The chemical problem at this site was to cover a patch of hydrophobic side chains and pair with an exposed strand edge, while accommodating the acidic loops around them. The target was a type 11 methyltransferase from Methanohalophilus, possibly one domain of it, and the binder was a 64-residue miniprotein.

Target sequence: MAFEHFNAWEEEYRHVRWAGPLDISSLQEELEEGELILDAGCGHGRYAISLSHEYTTMGCDVSQRGLLRLQEKAELPLCRASITDLPFPEDSFDVVLCQGVLQHLFEAERKQAADQMTNVLKPGGKLIFEAFGRQDMRYGGEAVEQHTFRRKNGIIYHYFIMEELEDLFDKLDITKKENRLKKKIFRGREYTRHSIFFVARKPSEEDSKMVEQDNQ

Starting binder: MKKVYLYVSPPEEEVEKLLKRLGIDYEKKEEDGIEYFVLDASKIKASKENFKSLINLISKLKKK

The two are predicted to dock like this:
Amino acid sequence: MAFEHFNAWEEEYRHVRWAGPLDISSLQEELEEGELILDAGCGHGRYAISLSHEYTTMGCDVSQRGLLRLQEKAELPLCRASITDLPFPEDSFDVVLCQGVLQHLFEAERKQAADQMTNVLKPGGKLIFEAFGRQDMRYGGEAVEQHTFRRKNGIIYHYFIMEELEDLFDKLDITKKENRLKKKIFRGREYTRHSIFFVARKPSEEDSKMVEQDNQ
Amino acid sequence: MKKVYLYVSPPEEEVEKLLKRLGIDYEKKEEDGIEYFVLDASKIKASKENFKSLINLISKLKKK
């Protein structure tokens, strides 16, 4: 099977327990009323369920099991698809949300996914992105690519730095970026979680004029 | 043929009518009380207007 790690996700959703919808209030600061949102790699609906209450929201994921579990909890249009090959027209979505998904792809697939997500965004549309950063305590294990590790369940984990993402999404203009570091305490030990968050916008014709001004 | 699995709840008669009107071939399947359509990806990707029509209809069919 060309995508054996996608099959690992199908099995993972057999055992994953839904912890309830996420508080999306900070995400809503980046959203406007009336926007069409794609939750790319939506799983069983951590973001999509809450978003669907206030926004026109579509989800896509490779896992049929994840999508069926999502449909039990909320009514929104869902598509079974890999984000490496999205079945949507170009320039279709106001917002693409990619939260915790790209980190589970190999390098070639990450390039494909970035191109696909850029393609389905409208000019002026936004990508809202988050993935693991390289300072995350979980970094390491059985290496399968540079900075990319396979866990016992077959799922791969890639850990980014900001510069890598800037190169990957070089067709978008990053308007907000941050390294998020959080300390966690478990059984008296301190653990560091690291994610990289950004918002990026797909250029429009007006942006070409602004780039000229900046080069002065 | 590259297939698109489009999951719709609730069903679906209006979605089926729209797919026929747009000339999009489909198979209808059901699993665990959830109906879904299997569509040709090329027909979806070819027309922004058809895609918009489909999404708007499905969004209108959402219950309360």

All structures and changes in binding described here were predicted, and none was measured.

At the start, the binder's first strand paired backbone to backbone with target L78 through Y7. Its second helix laid K45 against target P87 and F88. Its third helix set F51 among target M58, P89, S92 and F93, with K48 forming a salt bridge to target D91. This was the first working design.

Round 1, L6I/F51W/K63R, ranked worse and was dropped. The binder's W51 kept the phenylalanine's partners, added target F88 and hydrogen-bonded to target S92, while I6 and R63 only grazed the surface. However, binder K48 came off target P89, and binder I55 off target M58. The larger ring may have gained its contacts at its neighbours' expense.

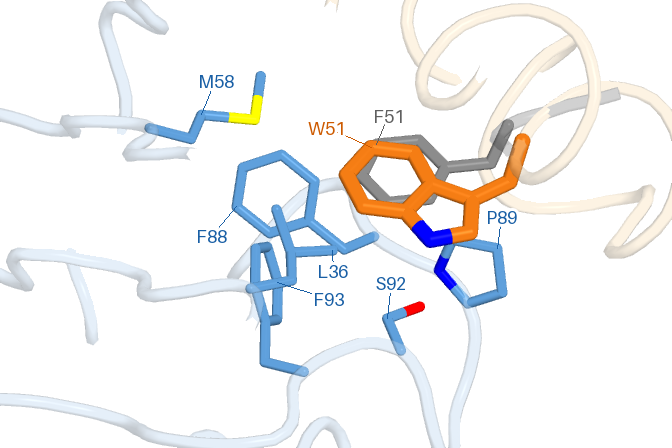
F51W beside target L36, M58, F88, P89, S92 and F93, with the old side chain gray, the new one orange and the target's residues blue. Throughout, dashed lines are the polar contacts of just the one model drawn; the discussion ignores those that don't recur across predictions.

In round 2, I44E/K45S was predicted to weaken binding greatly. In the binder's second helix, I44 had brushed target P89 and K45 had rested on target P87 and F88, but neither replacement held a contact. Binder E31 and I34 also lost their packing against the target. Nonpolar carbon, which lysine supplies in its long stem, probably suited this proline-rich loop better than a carboxylate and a short serine.

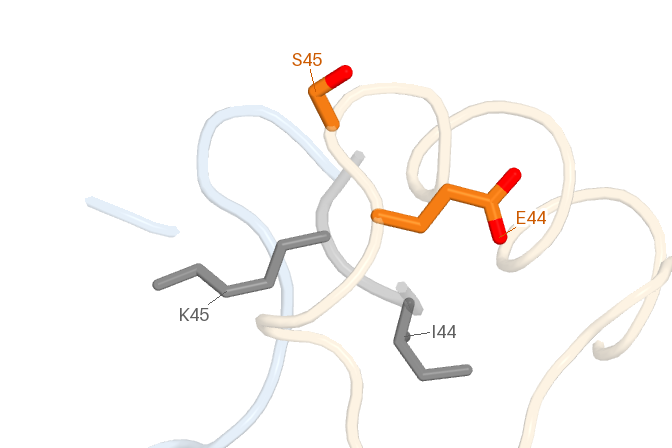
K45S and I44E, with the old binder laid onto the new pose and no target residue near enough to draw.

Round 3 tried Y7W/K45I/F51L, which was predicted to be very harmful. It altered the binder's strand-pairing residue, a contact with the target's P87 loop and the ring against target M58 all at once. The variant could not be placed reliably on the target, so there were no new contacts to show which change mattered.

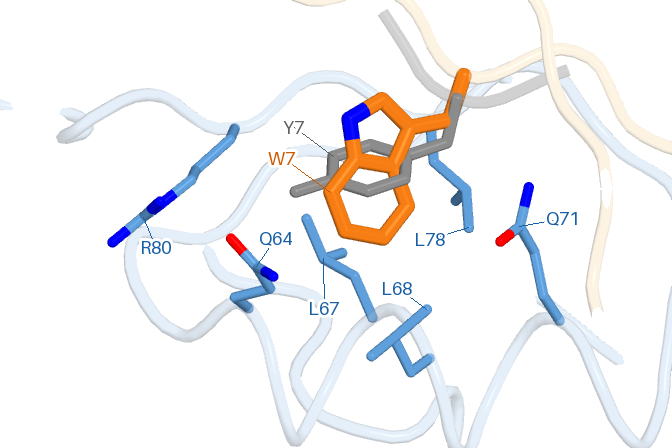
Y7W with target Q64, L67, L68, Q71, L78 and R80.

I44V/F51E, in round 4, ranked far worse, and again no dependable binding arrangement emerged. Valine trimmed a binder side chain that had hardly reached the target, whereas glutamate put a charge where a ring had lain against target M58 and F93. Burying a carboxylate is costly, which made F51E the likelier cause, though it was not tested alone.

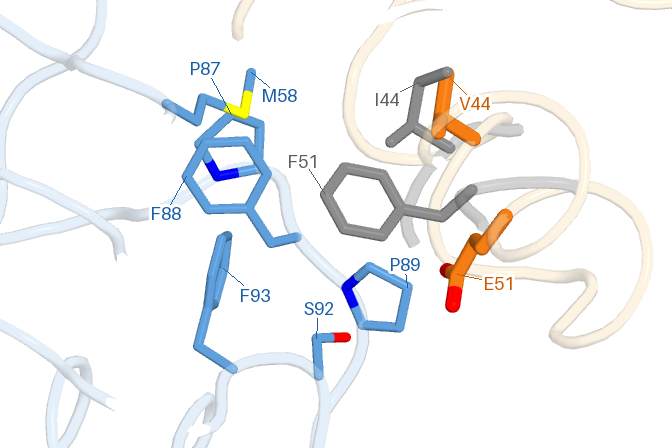
F51E and I44V laid onto the earlier pose, near target M58, P87, F88, P89, S92 and F93.

Round 5 brought I44L/K52Y/L61K, which was predicted to strengthen binding and became the working design. In the binder's third helix, K52 had made no lasting contact, but Y52 lay against target L36 and S92 and hydrogen-bonded to the S92 backbone. Binder L44 and K61 touched only lightly, and binder K48 exchanged its salt bridge for a hydrogen bond to the backbone of target D91. Tyrosine, offering both a ring and a hydroxyl at the rim of the hydrophobic patch, was a plausible contributor, but the gain belonged to all three changes together.

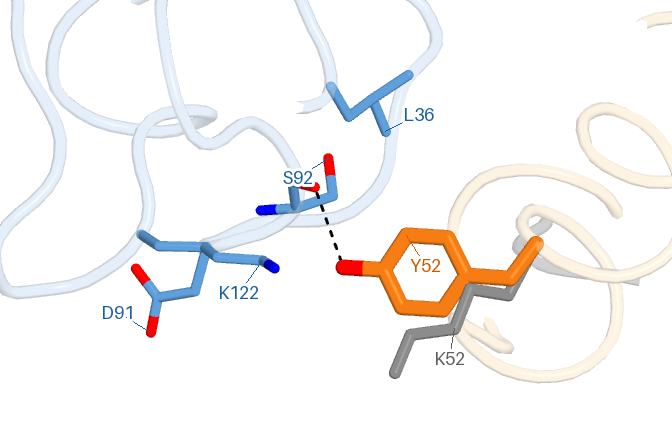
K52Y beside target L36, D91, S92 and K122.

The round 6 pair, E31W/K45N, was predicted to be harmless but no improvement, and was not kept. On the binder's second strand, W31 retained target Q64 and added R65. Binder N45 hydrogen-bonded to the backbone of target P87 and lay against F88 and P89, suggesting that a shorter polar residue could replace lysine if it still engaged the loop.

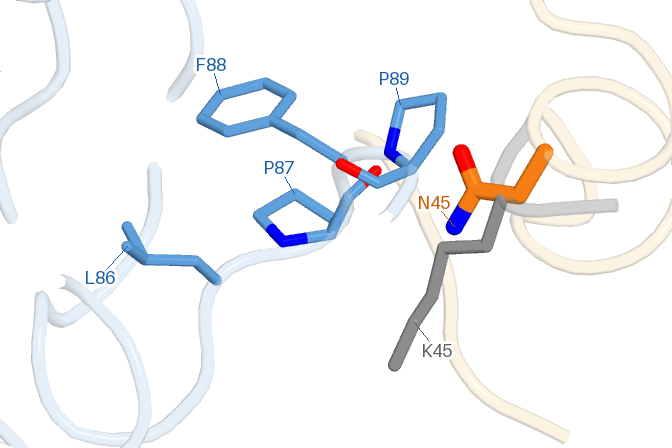
K45N with target L86, P87, F88 and P89.

In round 7, S9Y/Y52L/I58F was expected to reduce affinity. The binder's loop residue Y9 and helix residue F58 met the same target partners as their predecessors, E75 and P77 respectively. Binder L52 lost the tyrosine's packing against target L36 and S92 and had no hydroxyl for the hydrogen bond. That was the most visible loss, though not necessarily the only cost.

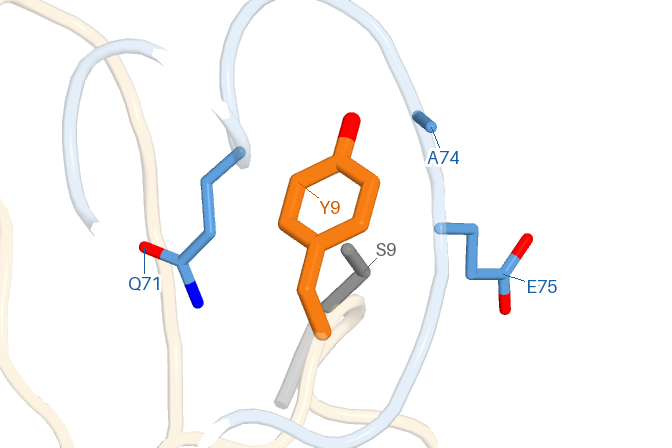
S9Y near target Q71, A74 and E75.

Round 8, Y5H/I34R/F51D, was predicted to be severely damaging. On the binder's third strand, R34 gained a salt bridge to target E72. But binder H5 lost the tyrosine's backbone pairing with target R80, and binder D51 held none of the phenylalanine's contacts. As in round 4, an acid seemed a poor match for the hydrophobic patch.

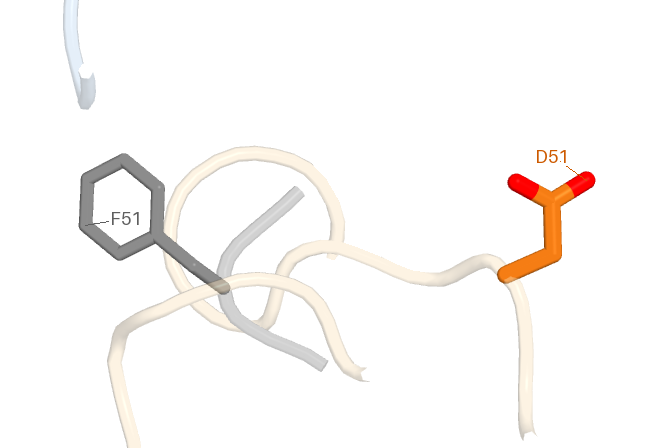
F51D, with the old binder laid onto the new pose and no target residue within drawing range.

With K45W/K48T/F51W, round 9 ranked far worse. Both binder tryptophans kept the old target partners, and W45 added a hydrogen bond to the backbone of target P87. Binder T48, however, lost the lysine's hold on target P89, D91 and S92, and binder Y52 came away from target L36 and S92. Threonine may have been too short, or the bulky rings may have shifted the helix.

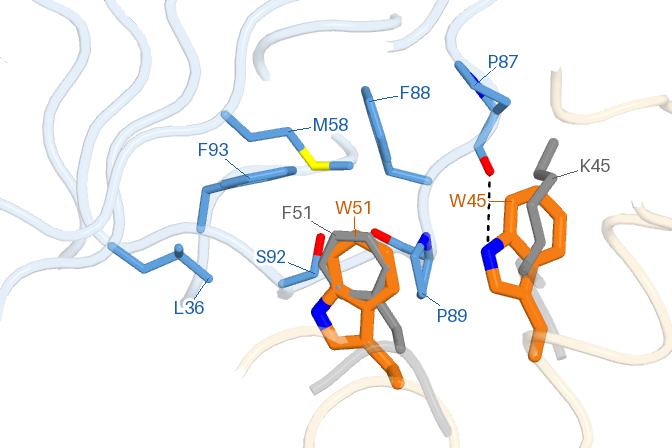
F51W and K45W among target L36, M58, P87, F88, P89, S92 and F93.

Round 10 combined S9E/Y52L/I58F and was predicted to weaken binding. Binder E9 only skimmed target Q71 and E75, where serine had rested against E75, and binder L52 scarcely reached target L36 and S92. Binder F58 stayed on target P77. New contacts elsewhere, including binder K60 against target Y55, apparently did not compensate. The result echoed round 7 without separating Y52L from I58F.

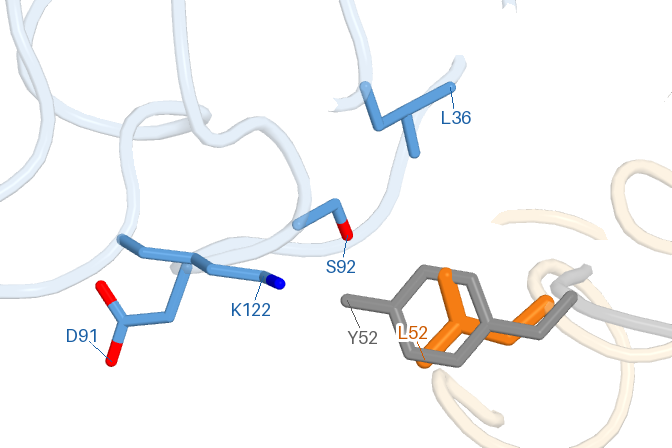
Y52L beside target L36, D91, S92 and K122.

In round 11, K45Y/K62I was predicted to be harmful. Binder Y45 kept the lysine's partners, added target P89 and hydrogen-bonded to the backbone of target F88. Near the binder's C-terminus, I62 lost the lysine's contact with target E75, while binder K48, F51 and Y52 all stopped packing against target S92. Those losses may have outweighed the local gain.

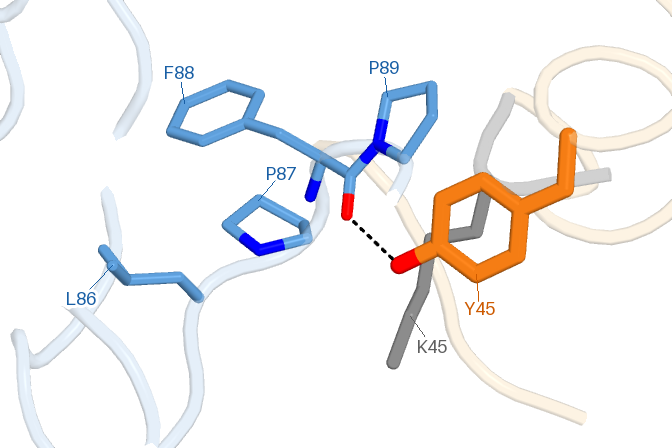
K45Y with target L86, P87, F88 and P89.

S9E/I58F, in round 12, ranked worse. Binder E9 lay against target Q71 instead of E75. Binder F58 reached target L76 as well as P77, but binder I55 lost P77 and binder K48 lost target S92. Since the binder still had Y52 here, Y52L need not have explained rounds 7 and 10 by itself, and suspicion also fell on the shared I58F.

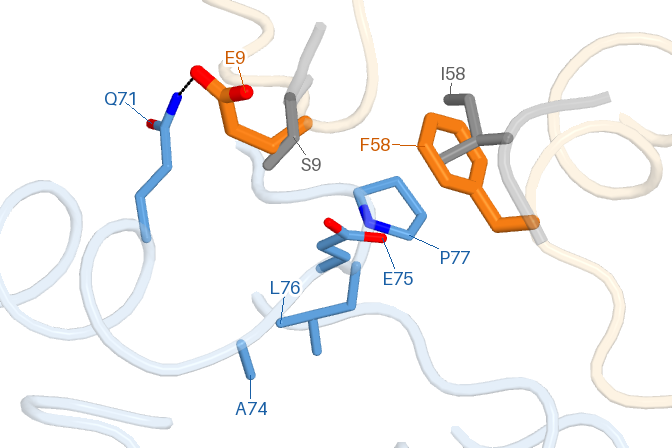
S9E and I58F near target Q71, A74, E75, L76 and P77.

Round 13 introduced Y7I/I34W, which was predicted to be tolerated, leaving the working design as it was. Binder I7 gave up the tyrosine's hydrogen bond to target Q64 and some packing, but touched target L67 and Q71 and preserved the backbone pairing with L78. Binder W34 kept target L68 and added E72. Strand pairing uses main-chain atoms, which may explain the latitude in side chain.

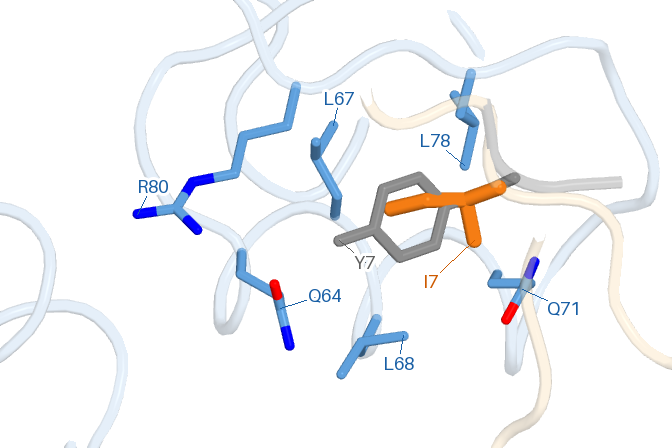
Y7I among target Q64, L67, L68, Q71, L78 and R80.

In round 14, Y5Q/Y7F was expected to enhance affinity, and both changes entered the working design. Without the hydroxyl, binder F7 no longer hydrogen-bonded to target Q64, but it remained against target L67, L68 and L78. Binder Q5 now bonded to Q64 instead, and both positions kept their backbone pairing. Binder V4, I34 and L44 also gained packing against target C79, Q71 and P87, respectively. The strand may have benefited from having an amide serve the glutamine and a plain ring serve the leucines.

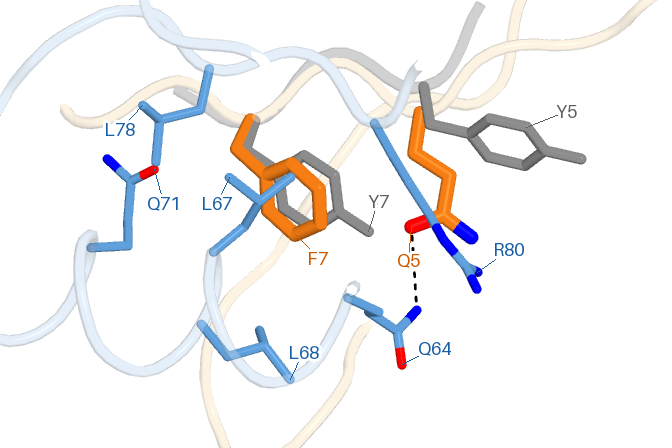
Y7F and Y5Q with target Q64, L67, L68, Q71, L78 and R80.

Round 15, F7Y/S9E, ranked about the same as the new working design and was not adopted. Binder Y7 regained its hydrogen bond to target Q64 but lost L68. Binder E9, replacing a loosely engaged serine, hydrogen-bonded to target Q71 while sitting near the like charge of target E75, so gains and costs may have cancelled. This hinted that removing the hydroxyl was not the main benefit in round 14, although S9E clouded the comparison.

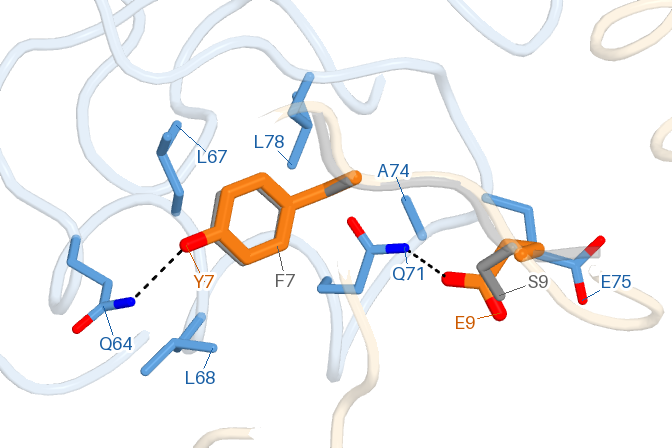
F7Y and S9E near target Q64, L67, L68, Q71, A74, E75 and L78.

The best design overall was the one from round 14. It carried Y5Q/Y7F/I44L/K52Y/L61K, ranked better than the start and had a confidently predicted interface.

Final binder: MKKVQLFVSPPEEEVEKLLKRLGIDYEKKEEDGIEYFVLDASKLKASKENFYSLINLISKKKKK

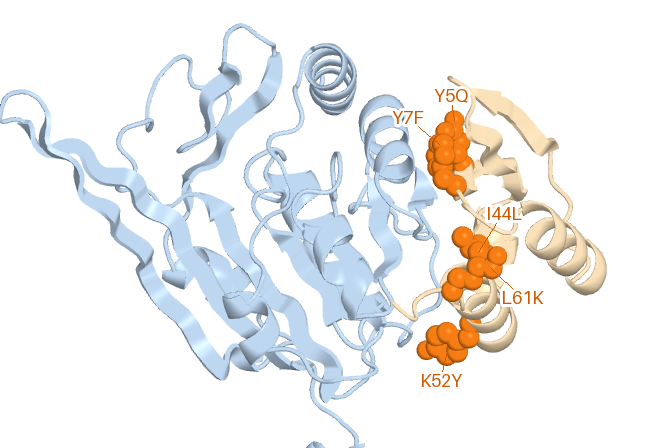
The whole final complex, with the target pale blue, the binder pale orange and the side chains that differ from the start as orange spheres.

The predictions favored a binder that held two neighbouring parts of this target. At the strand edge, binder positions 5 and 7 paired with the backbone of target R80 and L78. The best combination was glutamine at 5, reaching target Q64, and phenylalanine at 7, against the target's leucines. Tyrosine or isoleucine at 7 was also tolerated in the combinations tried.

At the hydrophobic patch and its adjoining loop, they favored binder F51 against target M58, F88 and F93, flanked by a long K48 and an aromatic Y52 that could bond to the backbone of target D91 and S92. The best design also kept aliphatic residues at binder positions 44, 55 and 58, while position 45 accepted lysine or asparagine against target P87 and F88.

The changes to avoid, all judged in combination with others, were acids at binder positions 44 or 51, tryptophan or leucine at 51, phenylalanine at 58, and shorter residues that lost contact at 45, 48 or 52. Larger rings often added contacts of their own, yet those designs ranked worse when the binder's third helix lost contacts nearby.